Client: The site on my target, a CRISPR-associated protein of the VVA1548 family from Gammaproteobacteria, mixes an exposed strand edge with greasy and charged side chains. How does a minibinder satisfy all three?

The target is: MTVYLVSRHQGAVEWMNHMGHQYDLHLTHLDSDNKLLAGDTVVGSLPINLVADLTERGVHYLHLSLYIPEHLRGIELSAEQLSQLYAKLEPYRVQRC

The starting binder is: QARIESSVKDPRDLNFARAAIAFFEANGASDIVVKFSRKDPERGSRIAYVFLKVEGKMGSVGLDPARTEAEWERNKAKMEFLLEKLRAQ

Predicted complex (target, then binder):
Amino acid sequence: MTVYLVSRHQGAVEWMNHMGHQYDLHLTHLDSDNKLLAGDTVVGSLPINLVADLTERGVHYLHLSLYIPEHLRGIELSAEQLSQLYAKLEPYRVQRC
Amino acid sequence: QARIESSVKDPRDLNFARAAIAFFEANGASDIVVKFSRKDPERGSRIAYVFLKVEGKMGSVGLDPARTEAEWERNKAKMEFLLEKLRAQ
Repeated sequence: MTVYLVSRHQGAVEWMNHMGHQYDLHLTHLDSDNKLLAGDTVVGSLPINLVADLTERGVHYLHLSLYIPEHLRGIELSAEQLSQLYAKLEPYRVQRC
Repeated sequence: QARIESSVKDPRDLNFARAAIAFFEANGASDIVVKFSRKDPERGSRIAYVFLKVEGKMGSVGLDPARTEAEWERNKAKMEFLLEKLRAQ
């Protein structure tokens, strides 16, 4: 079972590390297939159509919501600041009609 | 140039990080940075996260710091998998 973090945003990686949310691989995007198996997990902020594809393949999806106030964007955040950010990981399954 | 997060002081963790850096450098990676997670209070262990670039593509992998050859071989499989994924992009 492999946990993928898919994000182009370094703040997501920093938040995951700070909160102790473990991952196996971090990639900036998913490629179209091959090693993504049923029972794997993807953490990210993916378009809903890609989440639907994951659901059909039996891949677990955790949607990462991370809000950085405008005055904190673009700066290195302290451990206290990271712990106080509004952020959550929520499981989703998405079904095409 | 490869870098290990300056807060890392345990000689065993430093030794592991250097081995991971050497492995990735031998496989064409650059801009390598090793950082360790916070210690998990329930497990008492840390994850070593290795950030790198291969062929202009960035990624990272989370490794259990190896203390034995068997543990290193499991980490090696994960490191090889990251290289495969980045090279395929």

Consultant: Binder Ser60 and Gly62, on strand 3, pair backbone to backbone with target His26 and Asp24. The binder's second helix lies across target Leu25 and Leu27, while its second strand meets target Val13, Asn17 and Tyr23. All structures and binding effects here are computed, and none has been tested by experiment.

Client: Each step edits the running best, initially the starting binder. So, p.Lys78Arg: keep or toss?

Consultant: Toss; predicted binding worsens. Binder Lys78, on helix 2, rests against target Asp24 and forms a salt bridge with it. Arginine preserves the charge, so charge alone seems insufficient, but the variant has no reliable pose to show why.

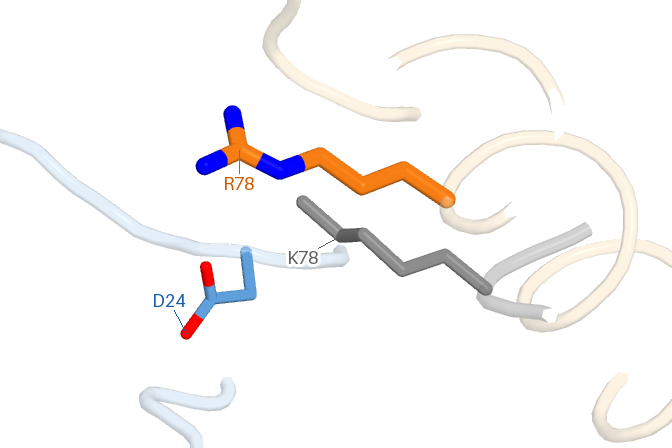
The p.Lys78Arg edit beside target Asp24, with the old side chain gray, the new one orange and the target's residues blue. The close-ups each come from a single predicted structure, whose polar contacts are dashed; only those that persist from model to model count as bonds in the text.

Client: Judge p.Gln89Arg: does binding drop?

Consultant: Yes, it is predicted to drop sharply. Gln89, at the binder's tail, lies against target His29. A longer, positive side chain may suit that spot poorly, though the new complex is too uncertain to confirm it.

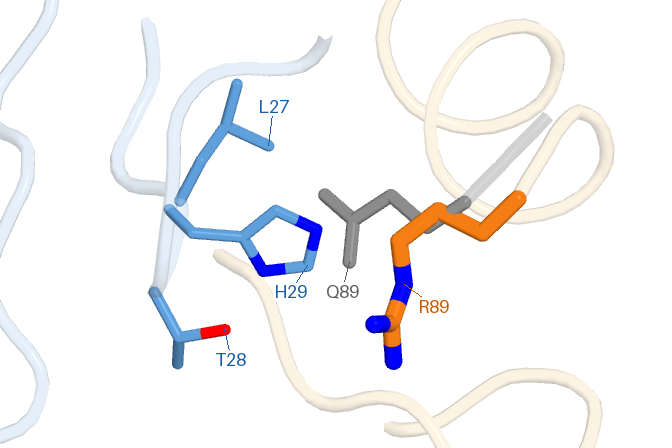
The p.Gln89Arg variant laid onto the earlier pose, near target Leu27, Thr28 and His29.

Client: After p.Lys78Tyr with p.Phe81Tyr, does binding go down?

Consultant: Yes, far down in the prediction. On binder helix 2, Lys78 gives up the charge that pairs with target Asp24, and Phe81 gains a hydroxyl where it meets target Tyr4, Leu25 and Lys35. No dependable pose emerges, and neither edit can be singled out.

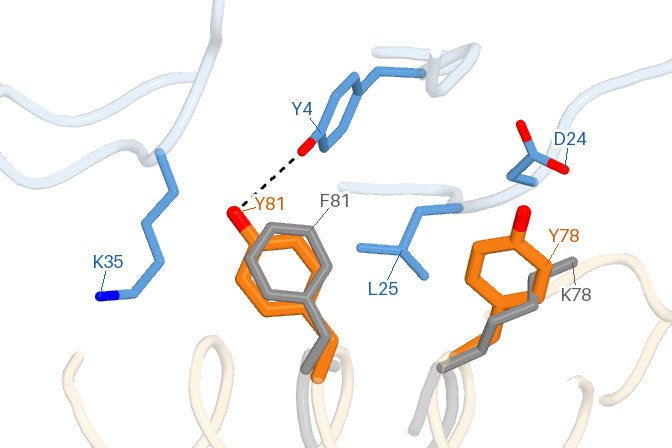
The p.Lys78Tyr and p.Phe81Tyr edits with target Tyr4, Asp24, Leu25 and Lys35.

Client: Keep or toss p.Phe51Ile with p.Lys85His?

Consultant: Toss; modelled binding weakens. Binder Phe51, on strand 2, touches target Val13, and binder Lys85, on helix 2, lies along target Leu27. Both replacements are shorter and might not reach, but their placement is uncertain and their effects are inseparable.

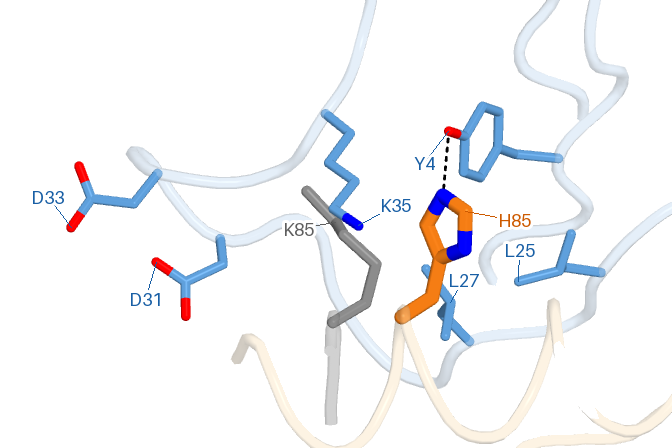
The p.Lys85His edit near target Tyr4, Leu25 and Leu27.

Client: Assess p.Asp64Arg: does binding fall?

Consultant: No, it is predicted to climb, and this becomes the running best. Asp64, in a binder loop, has no lasting target contact, whereas arginine hydrogen-bonds to target Gln22. Its reach and hydrogen-bond donors probably suit that amide. Binder Gln89 also gains a hydrogen bond to target Thr28.

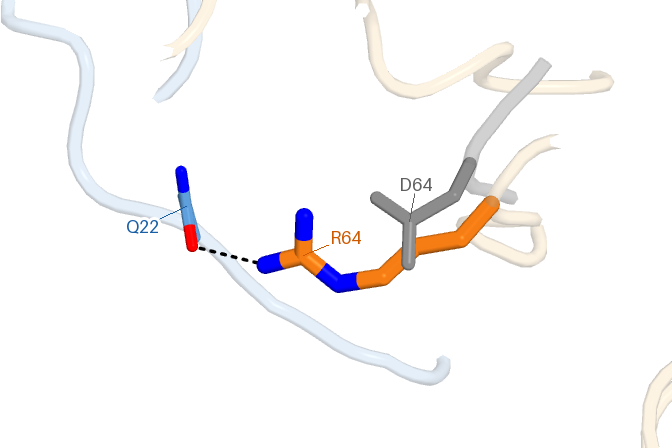
The p.Asp64Arg edit beside target Gln22.

Client: With p.Val61Ile, is binding going down?

Consultant: Yes, computed binding goes down. Val61, on binder strand 3, only grazes target Asp24 and Leu25, while isoleucine settles against Leu25. That closer contact does not explain the loss.

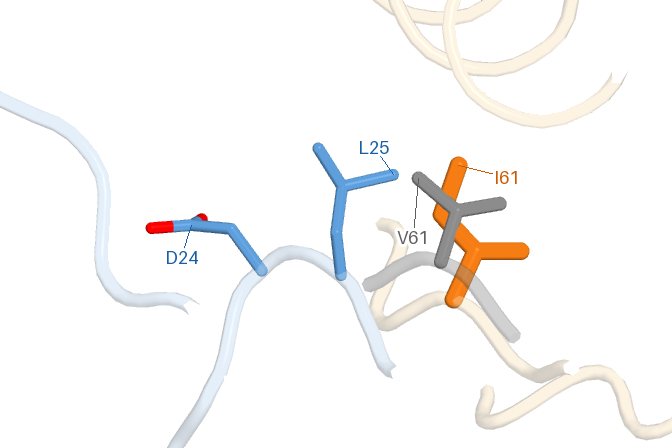
The p.Val61Ile edit with target Asp24 and Leu25.

Client: And p.Ser60Gln together with p.Val61Ile: keep or toss?

Consultant: Toss; predicted binding is far worse, with no trustworthy pose. Binder Ser60 hydrogen-bonds to target Tyr23 and pairs with the backbone of target His26. Since the isoleucine alone costs less, glutamine probably adds harm, perhaps by crowding the paired strands.

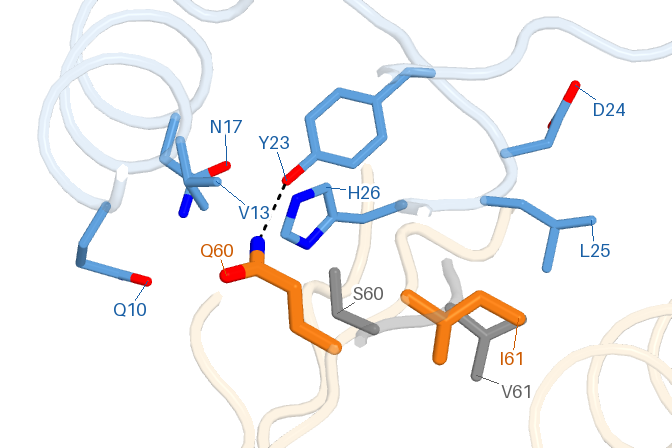
The p.Ser60Gln and p.Val61Ile edits near target Tyr23, Asp24, Leu25 and His26.

Client: Judge p.Phe81Glu: does binding drop?

Consultant: No, it climbs greatly in the prediction, so Glu81 joins Arg64 in the running best. The binder's phenylalanine leans on target Tyr4 and Leu25. Glutamate keeps the Leu25 contact and hydrogen-bonds to Tyr4. A carboxylate plausibly serves that tyrosine's hydroxyl better than a ring does, and the nearby target Lys35 may welcome the charge.

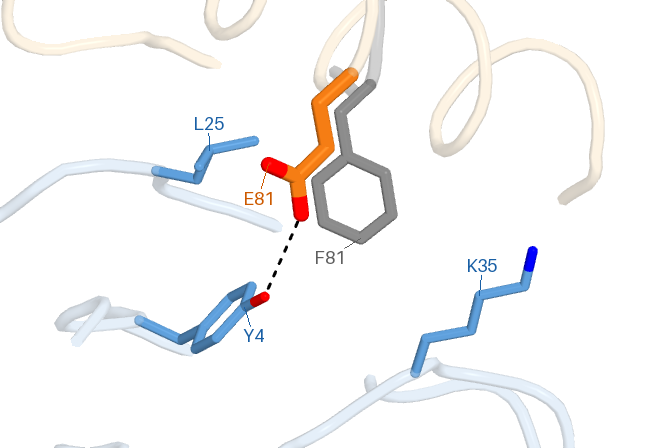
The p.Phe81Glu edit with target Tyr4, Leu25 and Lys35.

Client: After p.Leu82His and p.Lys85Leu, does binding decline?

Consultant: Yes, a steep decline is predicted. On binder helix 2, Leu82 covers target Leu25, and Lys85 touches target Tyr4 and Leu27. A polar histidine could spoil the leucine pairing, but the variant cannot be placed reliably, and this step does not separate the edits.

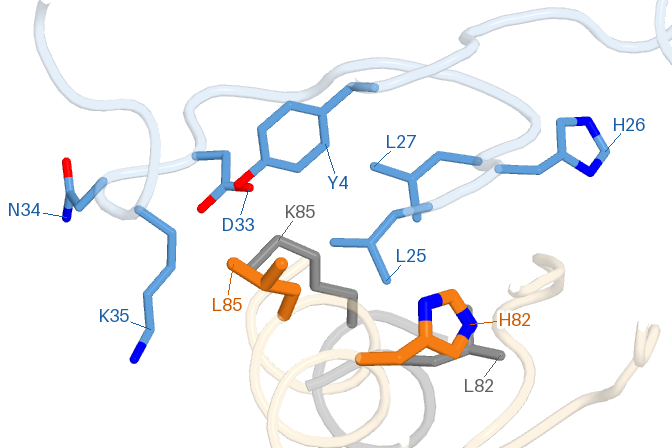
The p.Leu82His and p.Lys85Leu edits near target Tyr4, Leu25 and Leu27.

Client: Is p.Arg38Leu one to keep or toss?

Consultant: Toss; expected binding worsens. From a binder loop, Arg38 hydrogen-bonds to the backbone of target His18 and Met19. Leucine's side chain cannot donate such bonds and finds no stable contact. Binder Tyr49 also loses its hydrogen bond to the backbone of target Tyr23.

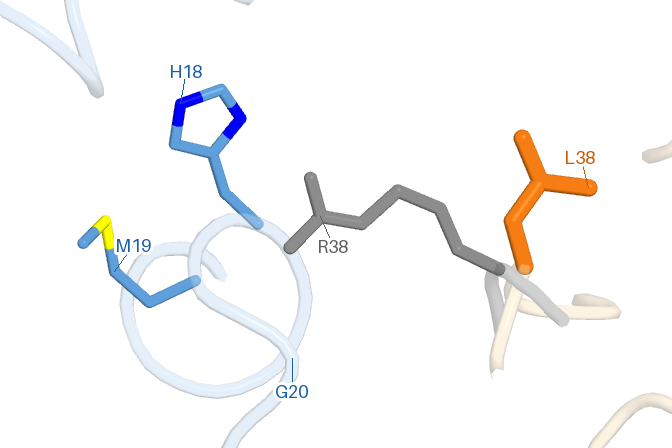
The p.Arg38Leu edit with target His18, Met19 and Gly20.

Client: Weigh p.Lys78Asn with p.Lys85Leu: does binding fall?

Consultant: No, modelled binding rises, and both edits enter the running best. Binder Leu85 gives up lysine's contact with target Tyr4 but offers target Leu27 a nonpolar partner. Binder Asn78 merely brushes target Asp24 and Leu25, and the salt bridge to Asp24 passes to binder Arg64. Binder Val61 now meets target Leu25, and the backbone of binder Phe36 hydrogen-bonds to target Asn17. The gain may come from this wider adjustment, and neither edit earns sole credit.

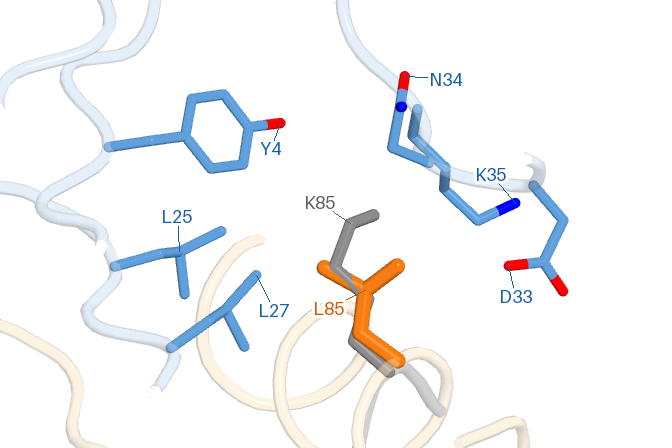
The p.Lys85Leu edit near target Tyr4, Leu25 and Leu27.

Client: Following p.Met58Glu and p.Arg64Asp, does binding go down?

Consultant: Yes, predicted binding falls a long way, and the pose is unresolved. Met58, on binder strand 3, hardly reaches target Thr28, while binder Arg64 bonds to target Gln22 and Asp24. Aspartate would put like charges near each other, a plausible penalty, though the glutamate may contribute too.

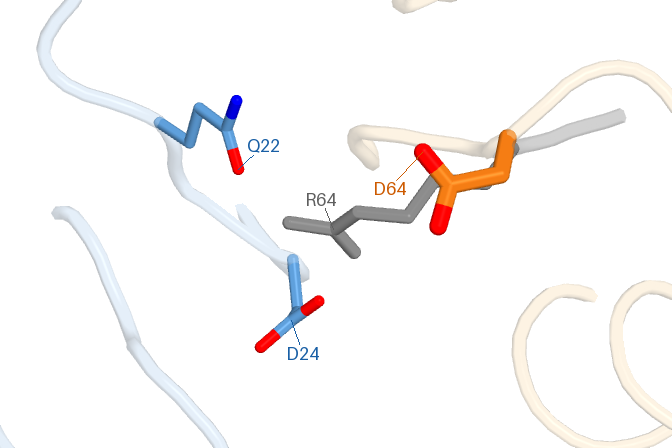
The p.Arg64Asp edit, overlaid on the earlier pose, with target Gln22 and Asp24.

Client: What about p.Tyr49Phe: keep or toss?

Consultant: Toss; computed binding is much worse. Either ring, on binder strand 2, sits against target Asn17 and Tyr23. Elsewhere, binder Phe36 loses its bond to target Asn17, and target Lys35 touches binder Leu85 instead of Glu81. The hydroxyl evidently matters, although the ring's own contacts do not show why.

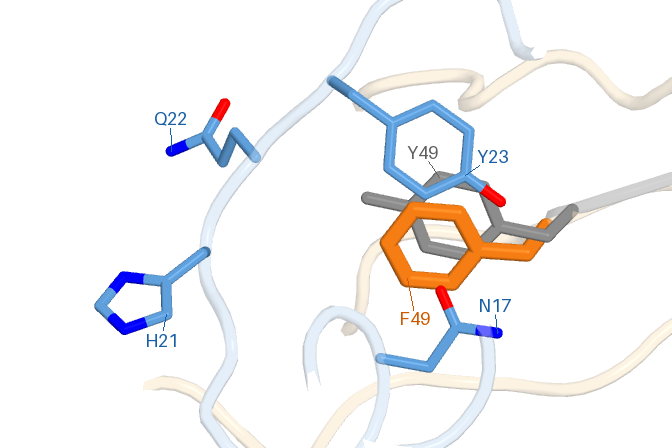
The p.Tyr49Phe edit with target Asn17, His21, Gln22 and Tyr23.

Client: Judge p.Leu82Gln: does binding drop?

Consultant: Yes, a large drop is predicted, with no convincing pose. Binder Leu82 makes a hydrophobic contact with target Leu25. Glutamine is polar, like the histidine tried earlier, which suggests this position needs a greasy side chain.

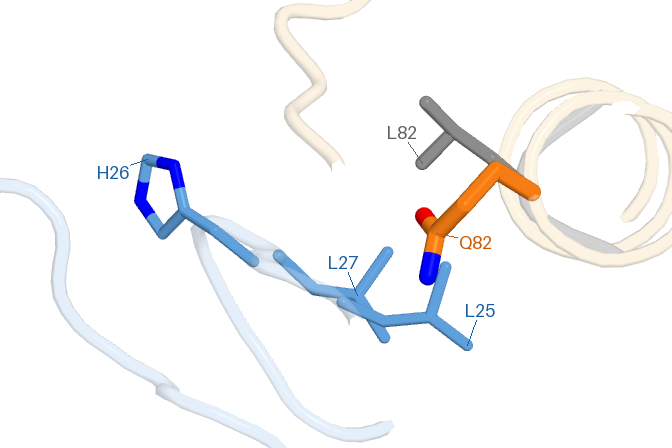
The p.Leu82Gln variant laid onto the earlier pose, near target Leu25, His26 and Leu27.

Client: After p.Glu80Arg, is binding going down?

Consultant: No, it stays about level in the prediction, and the running best keeps Glu80. Neither side chain at this spot on binder helix 2 holds a target contact, which probably explains why reversing the charge matters so little.

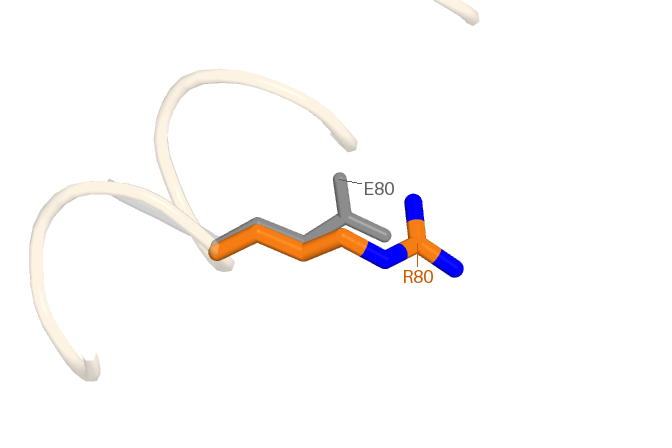
The p.Glu80Arg edit, with no target residue close enough to draw.

Client: Keep or toss p.Leu85Tyr with p.Gln89Ser?

Consultant: Toss; predicted binding worsens. Binder Tyr85 still touches target Leu27 and adds hydrogen bonds to target Thr28 and His29. However, binder Ser89 only skims His29, binder Leu82 leaves target Leu25, and binder Phe36 loses its bond to target Asn17. Those losses may outweigh the new bonds, but either edit could be responsible.

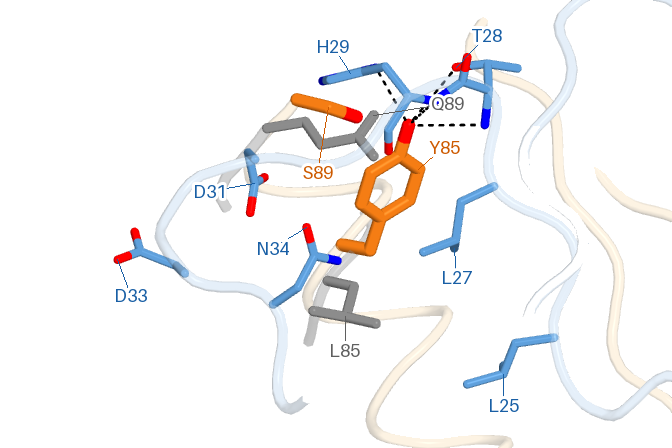
The p.Leu85Tyr and p.Gln89Ser edits near target Leu25, Leu27, Thr28 and His29.

Client: Assess p.Leu85Asp: does binding fall?

Consultant: Yes, modelled binding falls heavily. Aspartate still meets target Leu27, but pressing a carboxylate against that nonpolar surface is probably costly. Binder Gln89 gains a hydrogen bond to target Thr28, yet binder Phe36 and Tyr49 lose contacts with target Asn17, and the binder's own Lys35 loses its salt bridge to target Glu76.

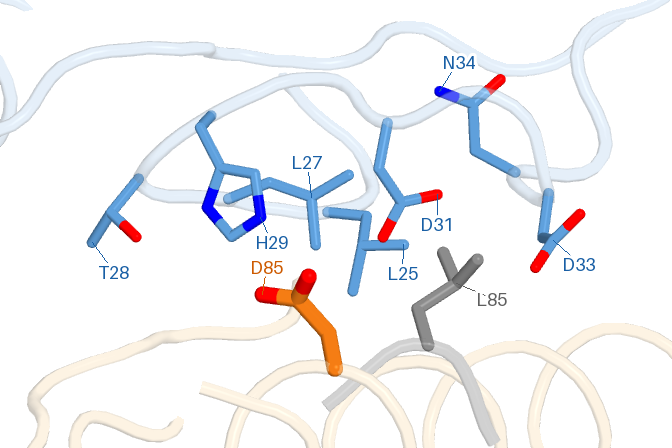
The p.Leu85Asp edit near target Leu27, Asp31 and Asp33.

Client: Which design comes out best overall?

Consultant: The one carrying p.Asp64Arg, p.Lys78Asn, p.Phe81Glu and p.Lys85Leu. It is predicted to bind far better than the start, with a confidently modelled interface.

Its sequence is: QARIESSVKDPRDLNFARAAIAFFEANGASDIVVKFSRKDPERGSRIAYVFLKVEGKMGSVGLRPARTEAEWERNKANMEELLELLRAQ

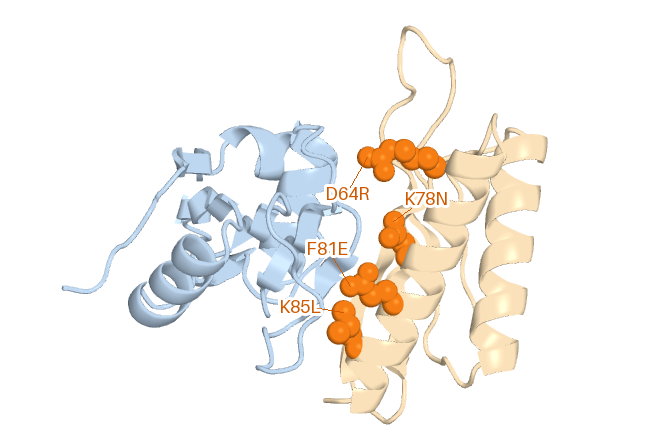
The whole final complex, target pale blue and binder pale orange, with side chains that differ from the start as orange spheres.

Client: So what does this target want from a binder?

Consultant: The predictions favor strand pairing through binder Ser60 and Gly62, with valine rather than isoleucine between them. Alongside, they favor nonpolar cover for target Leu25 and Leu27, supplied by binder Leu82 and Leu85, the latter in company with Asn78.

Around that core, they favor well-matched polar groups: binder Glu81 for target Tyr4, binder Arg64 for target Gln22 and Asp24, and binder Arg38 for the backbone of target His18. Binder Tyr49 is best left with its hydroxyl. The best model also has binder Phe51 against target Val13, and salt bridges from binder Arg74 and Glu84 to target Asp24 and Lys35 respectively, though no step isolates these.

On the binder, the predictions argue against a polar residue at 82, aspartate at 85, arginine at 89 and extra bulk on the pairing strand. Added contacts alone do not guarantee better predicted binding, especially when existing ones are lost.